The target, a DUF2599 domain-containing protein from Catenibacterium: MDMLKASIKTYTYNEYFKSVKWITRKGVVSLSITPTSKLYGRTYNNANVLAVHAATAWSLLYKKHKSSSKWKNTASLEAQFNCHVIFAGPNKTPWNIEPHRTETNWAIVVKNFCNP

The starting binder, a nanobody of 125 residues: QVQLVESGGGSVQAGGSLRLSCAASGNTFSINVMGWFRQGPGKEREGVASIVTRVGITYYTDSVKGRFTISQDNAKNTIYLQMNSLKPEDTAMYFCAGAQYMYRNVLPVANYDYWGRGTQVTVSS

The site comprised the target's helical residues V85 to A88 and the loop from G89 to K92, a second helix around A107, V110 and K111 with F113 just beyond it, and the stretch from Y40 to L50. The nanobody's CDR1 faced target N45 to A47 and F87, its CDR2 met F87 and the second helix, and its CDR3 lay along I86 to K92 and reached F113. Residues are numbered sequentially along each chain, not by an antibody scheme.

All structures and effects described here came from computation, not from experiment. Each variant was built on the incumbent, the best design up to that point, and compared with it. Changes were always made in the binder.

R104Q replaced a CDR3 arginine that grazed target F113 and N115. The prediction left the binder about as potent as the incumbent, and the change was not kept. Glutamine still brushed F113, which suggested that a long polar side chain could serve here without a positive charge.

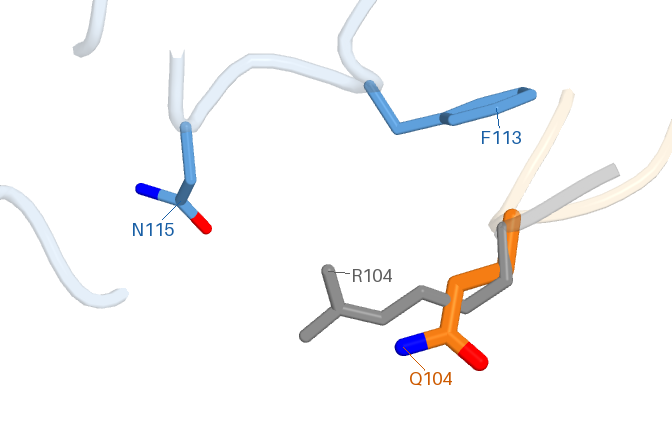
R104Q near target F113 and N115, with the old side chain in gray, the new one in orange and target residues in blue. Only one of the repeated predictions is pictured each time, with dashes for its possible hydrogen bonds; the text follows the consensus of the predictions, so the two can differ.

N105S shortened the next CDR3 residue, which made only glancing contact with target F113. One would expect this variant to bind about as tightly as the incumbent, which stayed in place. Serine kept the light touch, and a hydrogen bond from binder N27 to target N45 disappeared at no evident cost. Neither contact seemed to contribute much.

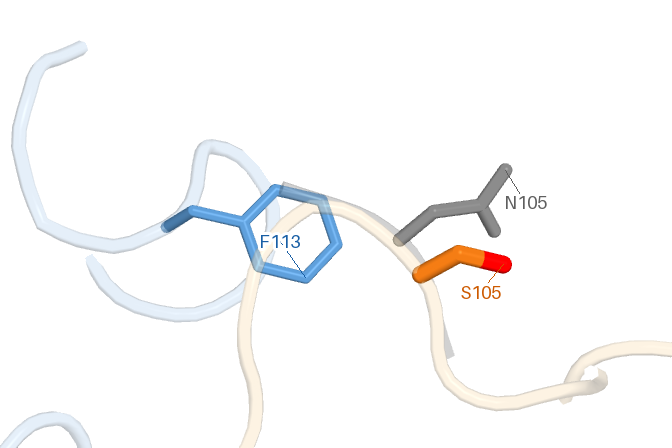
N105S beside target F113.

Y101T changed a CDR3 tyrosine that lay against the target from I86 through N91. The predicted effect on binding was unfavorable. The variant could not be placed on the target with confidence, so its contacts were unknown. A broad, flat ring can cover the end of a helix and the adjoining loop, and threonine was probably too small to do so.

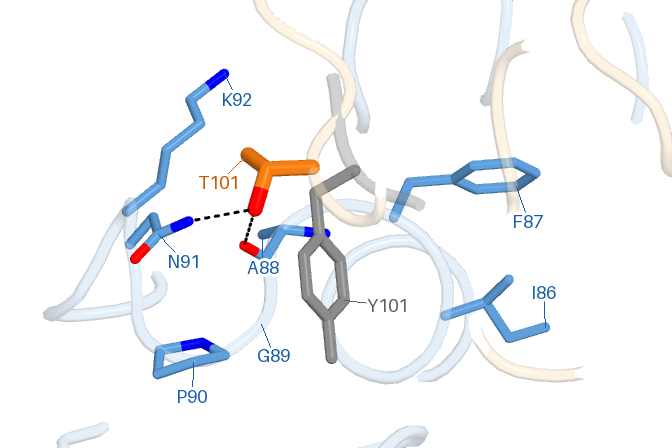
Y101T with target residues I86 to K92.

R104L and V106I were made together in CDR3, where both original residues skimmed target F113 and the arginine also reached N115. The pair was predicted to render the binder less potent than the incumbent. No reliable arrangement of the complex emerged. Since glutamine had been tolerated at binder position 104, losing polarity there was a possible cause, but the bulkier isoleucine could equally have been responsible.

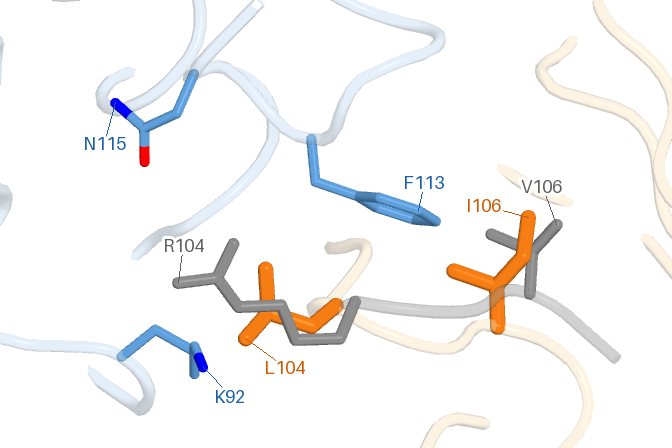
R104L and V106I near target K92, F113 and N115.

S30R and Y103R introduced arginines in CDR1 and CDR3. The serine had no consistent contact, while the tyrosine rested on target K92. One would expect this variant to bind more tightly, and it became the incumbent. Binder R30 lay against target R42 and formed hydrogen bonds to its backbone and to N45, whereas binder R103 only brushed F113. The bond from binder N27 to target N45 was lost, as was the contact of binder M102 with target V110. Arginine's reach and hydrogen bond donors made R30 the likelier source of the gain, although neither change was tested alone.

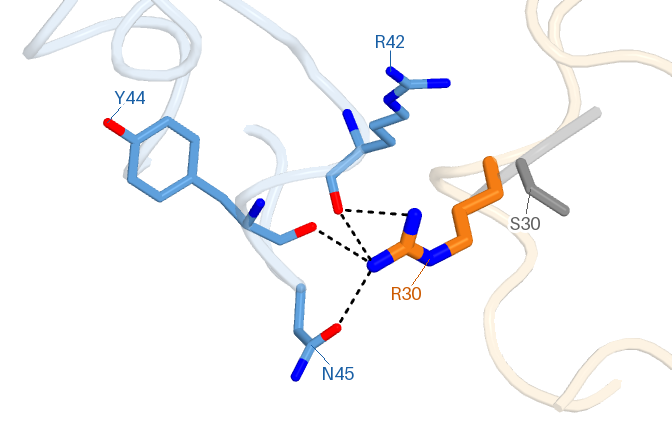
S30R with target R42, Y44 and N45.

F29G removed a CDR1 ring that rested on target N45, and Y101F removed the hydroxyl from the tyrosine that covered target I86 to N91 and now also hydrogen-bonded to the backbone of G41 and R42. The computed verdict was strongly unfavorable. The model gave no dependable binding position. Glycine offers no side chain for packing and loosens a loop, while phenylalanine has no hydroxyl to donate a hydrogen bond, so either loss could have mattered.

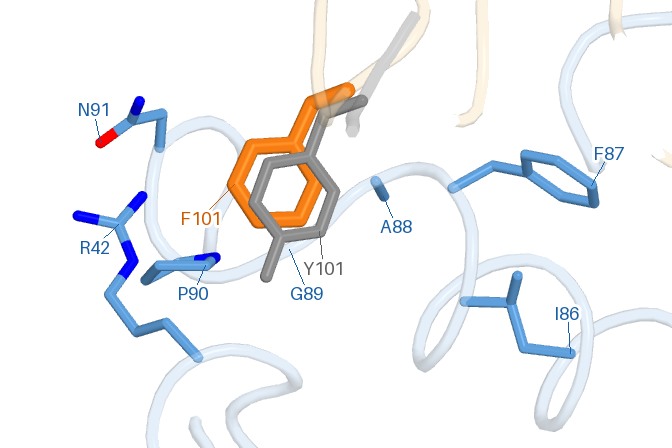
Y101F with target R42 and I86 to N91.

R104F put an aromatic ring in place of the arginine, which in this incumbent lay against target F113. The change was predicted to make the binder less potent. The new ring hardly met F113. Binder R30 also lost its hold on target R42, and binder Y101 its hydrogen bond to target G41. Together with the glutamine and leucine variants, this suggested that position 104 suited a flexible polar residue better than a hydrophobic one, despite its aromatic neighbor.

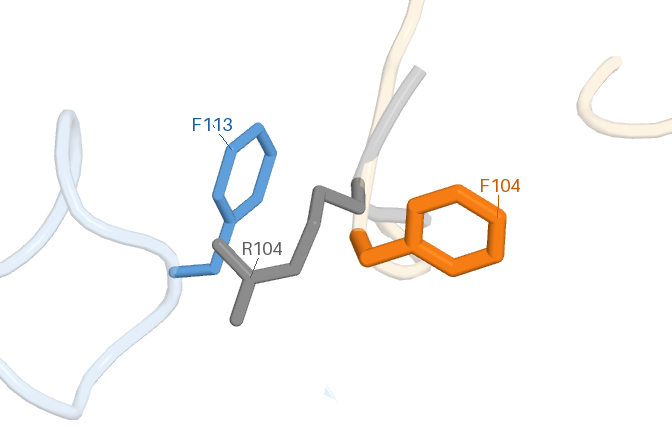
R104F beside target F113.

R103S trimmed the CDR3 arginine that had only a marginal contact with target F113. One would expect about the same binding as before, and the incumbent was retained. Serine made a similarly faint contact. The arginine at 103 therefore seemed dispensable, strengthening the case that S30R had supplied the earlier gain.

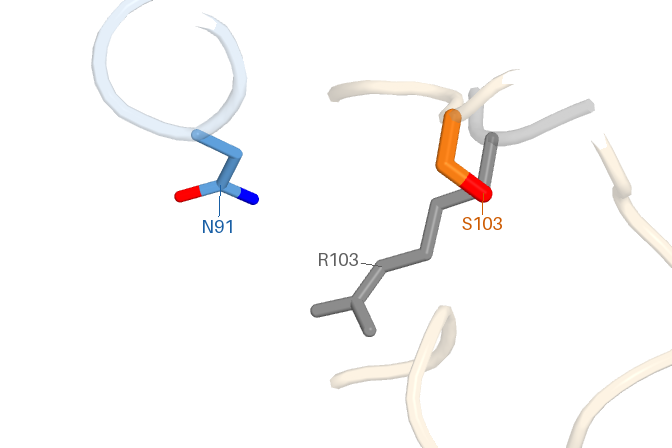
R103S near target N91.

M102L and A110K both altered CDR3. The methionine sat against target F87 and F113, with a backbone-to-backbone hydrogen bond to F87, and the alanine had no lasting contact. The predicted effect was favorable, and both changes were carried forward. Leucine preserved those interactions, while lysine stayed clear of the target. Binder R103 gained a hydrogen bond to the backbone of target A88 and settled against K92 despite their like charges, and binder Y101 lost its contacts with target G41 and N91. Leucine, being less flexible than methionine, may have fitted the two rings at a smaller cost in mobility, but its share could not be separated from the lysine's.

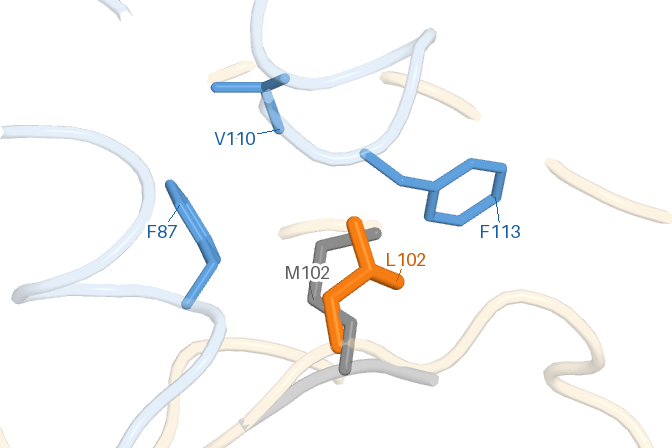
M102L with target F87, V110 and F113.

Y59F changed a CDR2 tyrosine that by now only grazed target K111 and F113, and Y101K replaced the ring lying over target I86 to P90. Modelling suggested a much less potent binder than the incumbent. The complex had no trustworthy geometry. A slender, charged lysine would be a poor cover for this largely nonpolar patch, which agreed with the threonine result, though a contribution from Y59F could not be excluded.

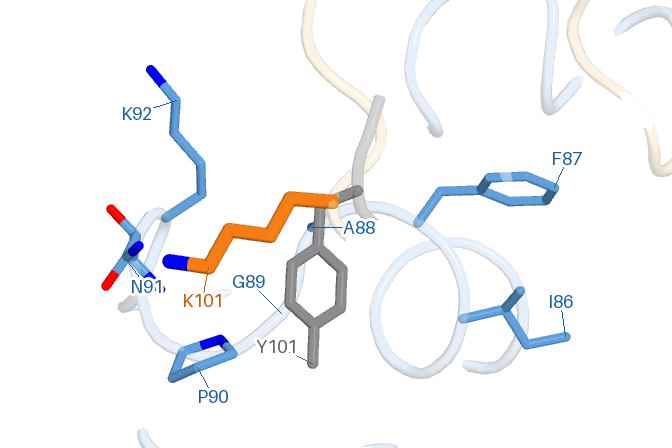
Y101K, overlaid on the incumbent's pose, with target I86 to K92.

R54S in CDR2 and P108G in CDR3 changed two residues that had no persistent contact with the target. One would expect tighter binding from this variant, which took over as the incumbent. Serine lightly touched target F87, and glycine made no steady contact. Elsewhere, binder Q100 gained a hydrogen bond to target R42, binder Y101 leaned on that same arginine, and binder V106 closed against target F113. Exchanging rigid proline for glycine may have let CDR3 settle, or removing a bulky charge may have helped CDR2. The pair did not distinguish these explanations.

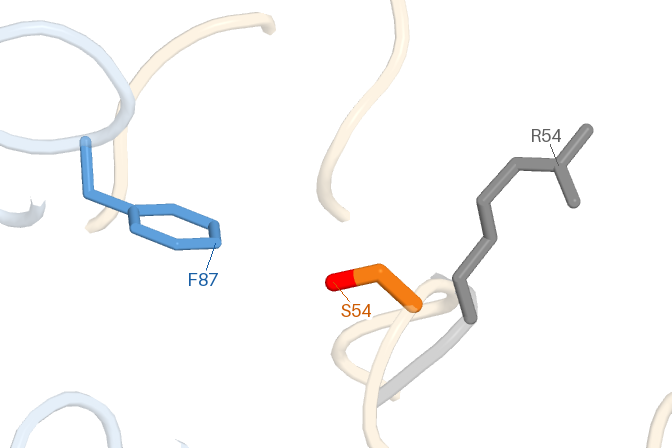
R54S beside target F87.

S54T enlarged the serine at the edge of target F87, while Y101N replaced the tyrosine spanning target R42 and I86 to P90. The prediction for binding was markedly unfavorable. No convincing bound structure was obtained. Asparagine can form hydrogen bonds but lacks the ring's broad surface, so lost packing at binder position 101 was the likelier cause, with the threonine's part unresolved.

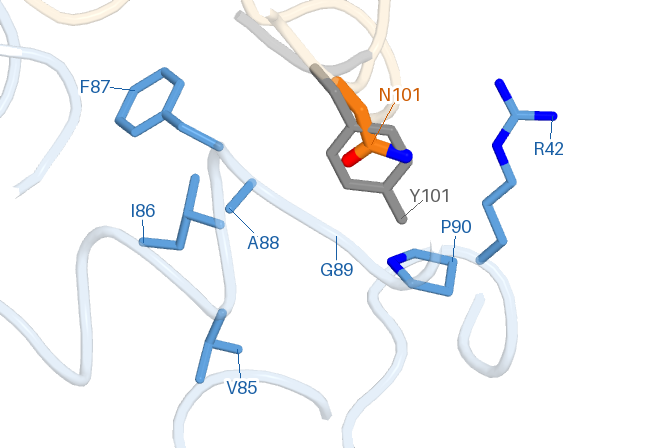
Y101N, superimposed on the incumbent's pose, with target R42 and V85 to P90.

F29H changed the CDR1 ring that now lay across target N45, N46, A47 and L50. It came with L102V, at the leucine that met target F87 and F113. Together they were predicted to leave the binder far less potent. Histidine retained only N45, whereas valine kept the leucine's partners and its backbone hydrogen bond. Target R42 lost both its hydrogen bond with binder Q100 and a salt bridge with binder D113. The smaller, more polar histidine plausibly suited A47 and L50 poorly, although valine may also have filled its space less well.

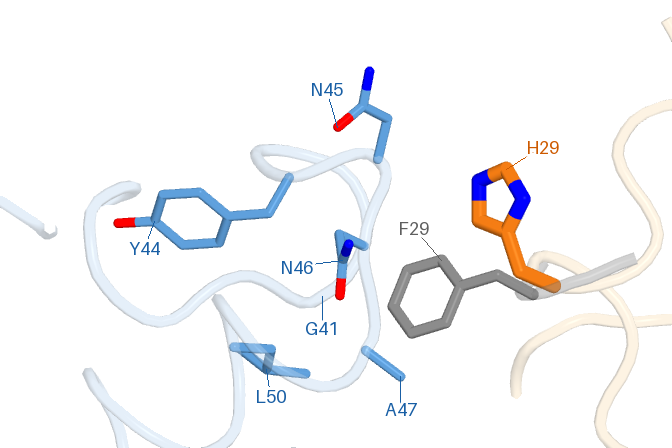
F29H with target G41, Y44 to A47 and L50.

V55I extended a CDR2 valine that rested on target A107, and Y101F again removed the hydroxyl from the tyrosine over target R42 and I86 to P90. One would expect this variant to bind much more weakly than the incumbent. Isoleucine additionally reached target V110, and phenylalanine still covered I86 to P90, but target R42 lost contact with binder residues 100, 101 and 113. Both variants containing Y101F had fared badly, hinting that the hydroxyl mattered on the R42 side, although neither isolated that change.

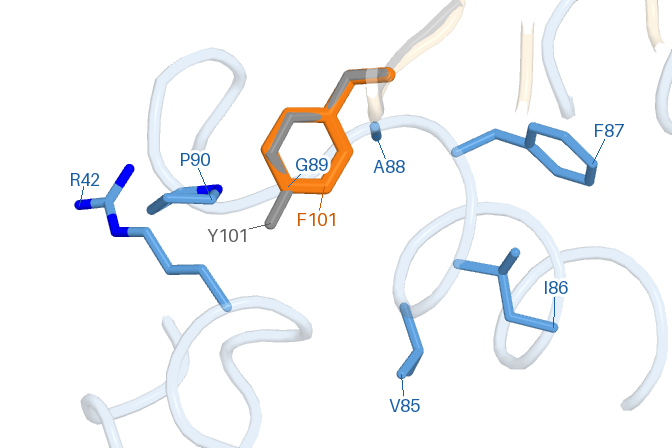
Y101F with target R42 and V85 to P90.

I57W replaced a CDR2 isoleucine nestled against target V110 and K111. The computed effect on binding was strongly unfavorable. The binder no longer took up a well-defined position on the target. Tryptophan was probably too large for a spot where a compact aliphatic side chain already lay close against the helix.

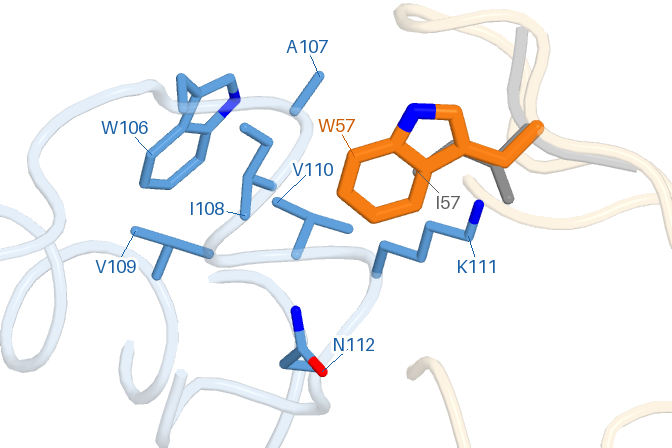
I57W, laid onto the incumbent's pose, with target W106 to N112.

R103D reversed the charge of a residue that now touched target K92 and hydrogen-bonded to the backbone of F87 and A88. The binder was predicted to remain about equally potent, so arginine stayed. Aspartate formed a salt bridge with K92 but gave up the backbone bonds. The exchange may have balanced out, although the earlier tolerance of serine suggested that this position simply mattered little.

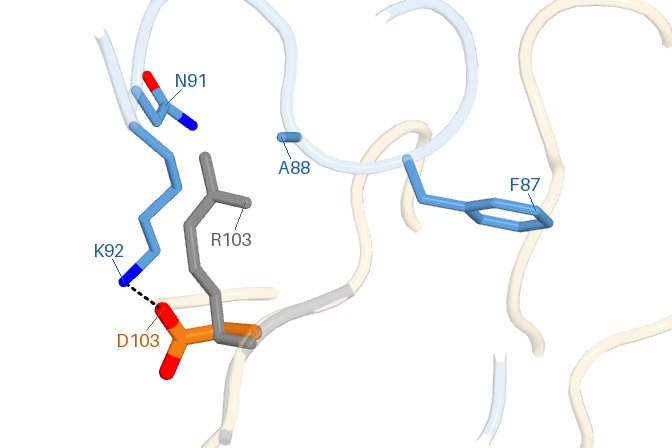
R103D with target F87, A88, N91 and K92.

L102I altered the branching of the leucine against target F87 and F113, and K110E reversed a binder charge that had no regular contact with the target. One would expect weaker binding than with the incumbent. Isoleucine kept the same partners and backbone bond, and glutamate remained away from the target. Binder Y101 gained hydrogen bonds to the backbone of target G41 and R42, while binder R103 lost its bond to F87. These contacts did not explain the decline. As with valine, branching next to the backbone may have fitted poorly at position 102, but the charge reversal was also a candidate.

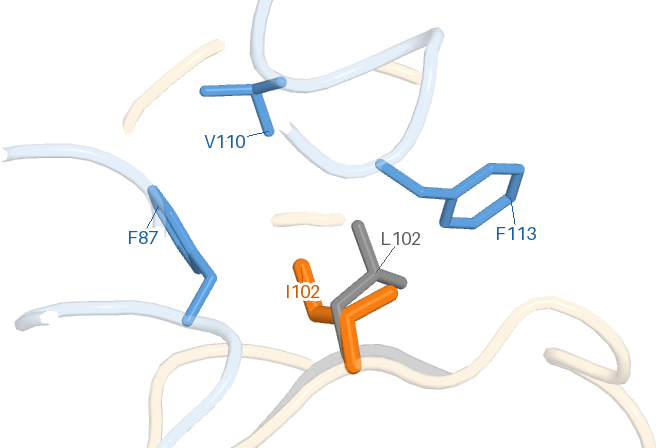
L102I with target F87, V110 and F113.

Y59W enlarged the CDR2 ring that only skimmed target K111 and F113. The predicted effect was favorable, and the variant became the incumbent. Tryptophan packed against F113, binder V52 reached target V110, and binder I57 regained target A107. The larger ring probably closed a gap and seated CDR2 more snugly on the helix. That apparently outweighed the loss of contacts between target R42 and binder Q100, Y101 and D113.

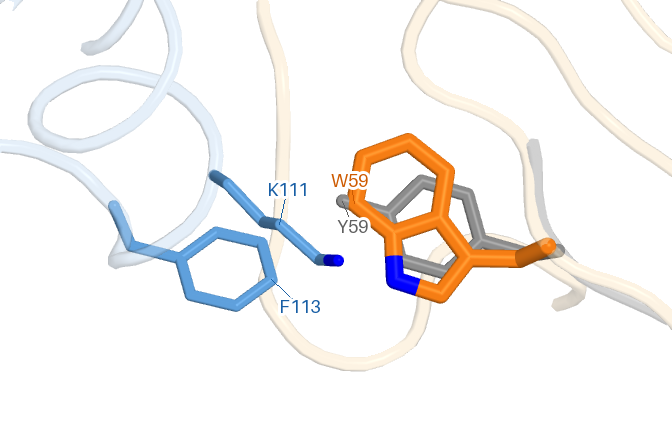
Y59W with target K111 and F113.

The Y59W variant was the best design overall, combining that change with S30R, R54S, M102L, Y103R, P108G and A110K. Its interface was modelled with confidence, and it was predicted to bind far better than the starting nanobody.

The final sequence: QVQLVESGGGSVQAGGSLRLSCAASGNTFRINVMGWFRQGPGKEREGVASIVTSVGITWYTDSVKGRFTISQDNAKNTIYLQMNSLKPEDTAMYFCAGAQYLRRNVLGVKNYDYWGRGTQVTVSS

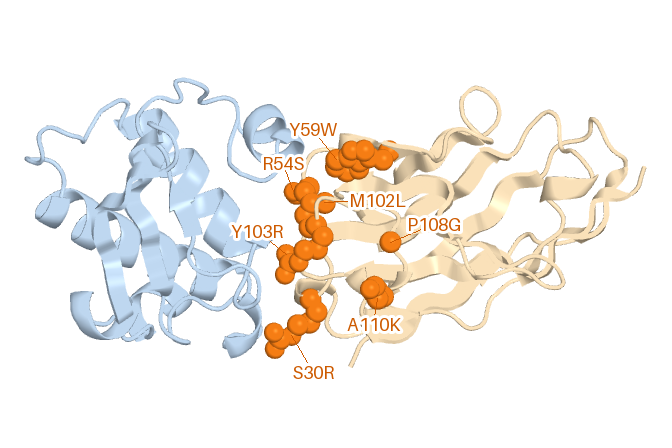
The whole final complex, with the target in pale blue, the binder in pale orange and side chains that differ from the start as orange spheres.

For this target, the predictions favored close nonpolar packing around its F87, the adjoining loop and F113. On the binder, that meant tyrosine at 101 over target I86 to P90, and leucine at 102 against both phenylalanines, with its backbone bonded to F87. In CDR2 they favored compact aliphatic residues at 52, 55 and 57 along the target helix, and tryptophan at 59 to reach F113. In CDR1 they favored phenylalanine at 29 across target N45 to L50, and arginine at 30 to bond with the backbone of target R42 and Y44. Binder position 103 accepted either charge, 105 accepted serine, and 104 did best with a long polar side chain. Serine at 54, glycine at 108 and lysine at 110 accompanied predicted gains, but their individual roles remained uncertain.

The clearest things to avoid, according to the predictions, were a small replacement for binder Y101, a bulky ring at 57 and an aromatic residue at 104. Paired changes also cautioned against any other substitution tried at 101, a smaller or more polar residue at 29, and valine or isoleucine at 102.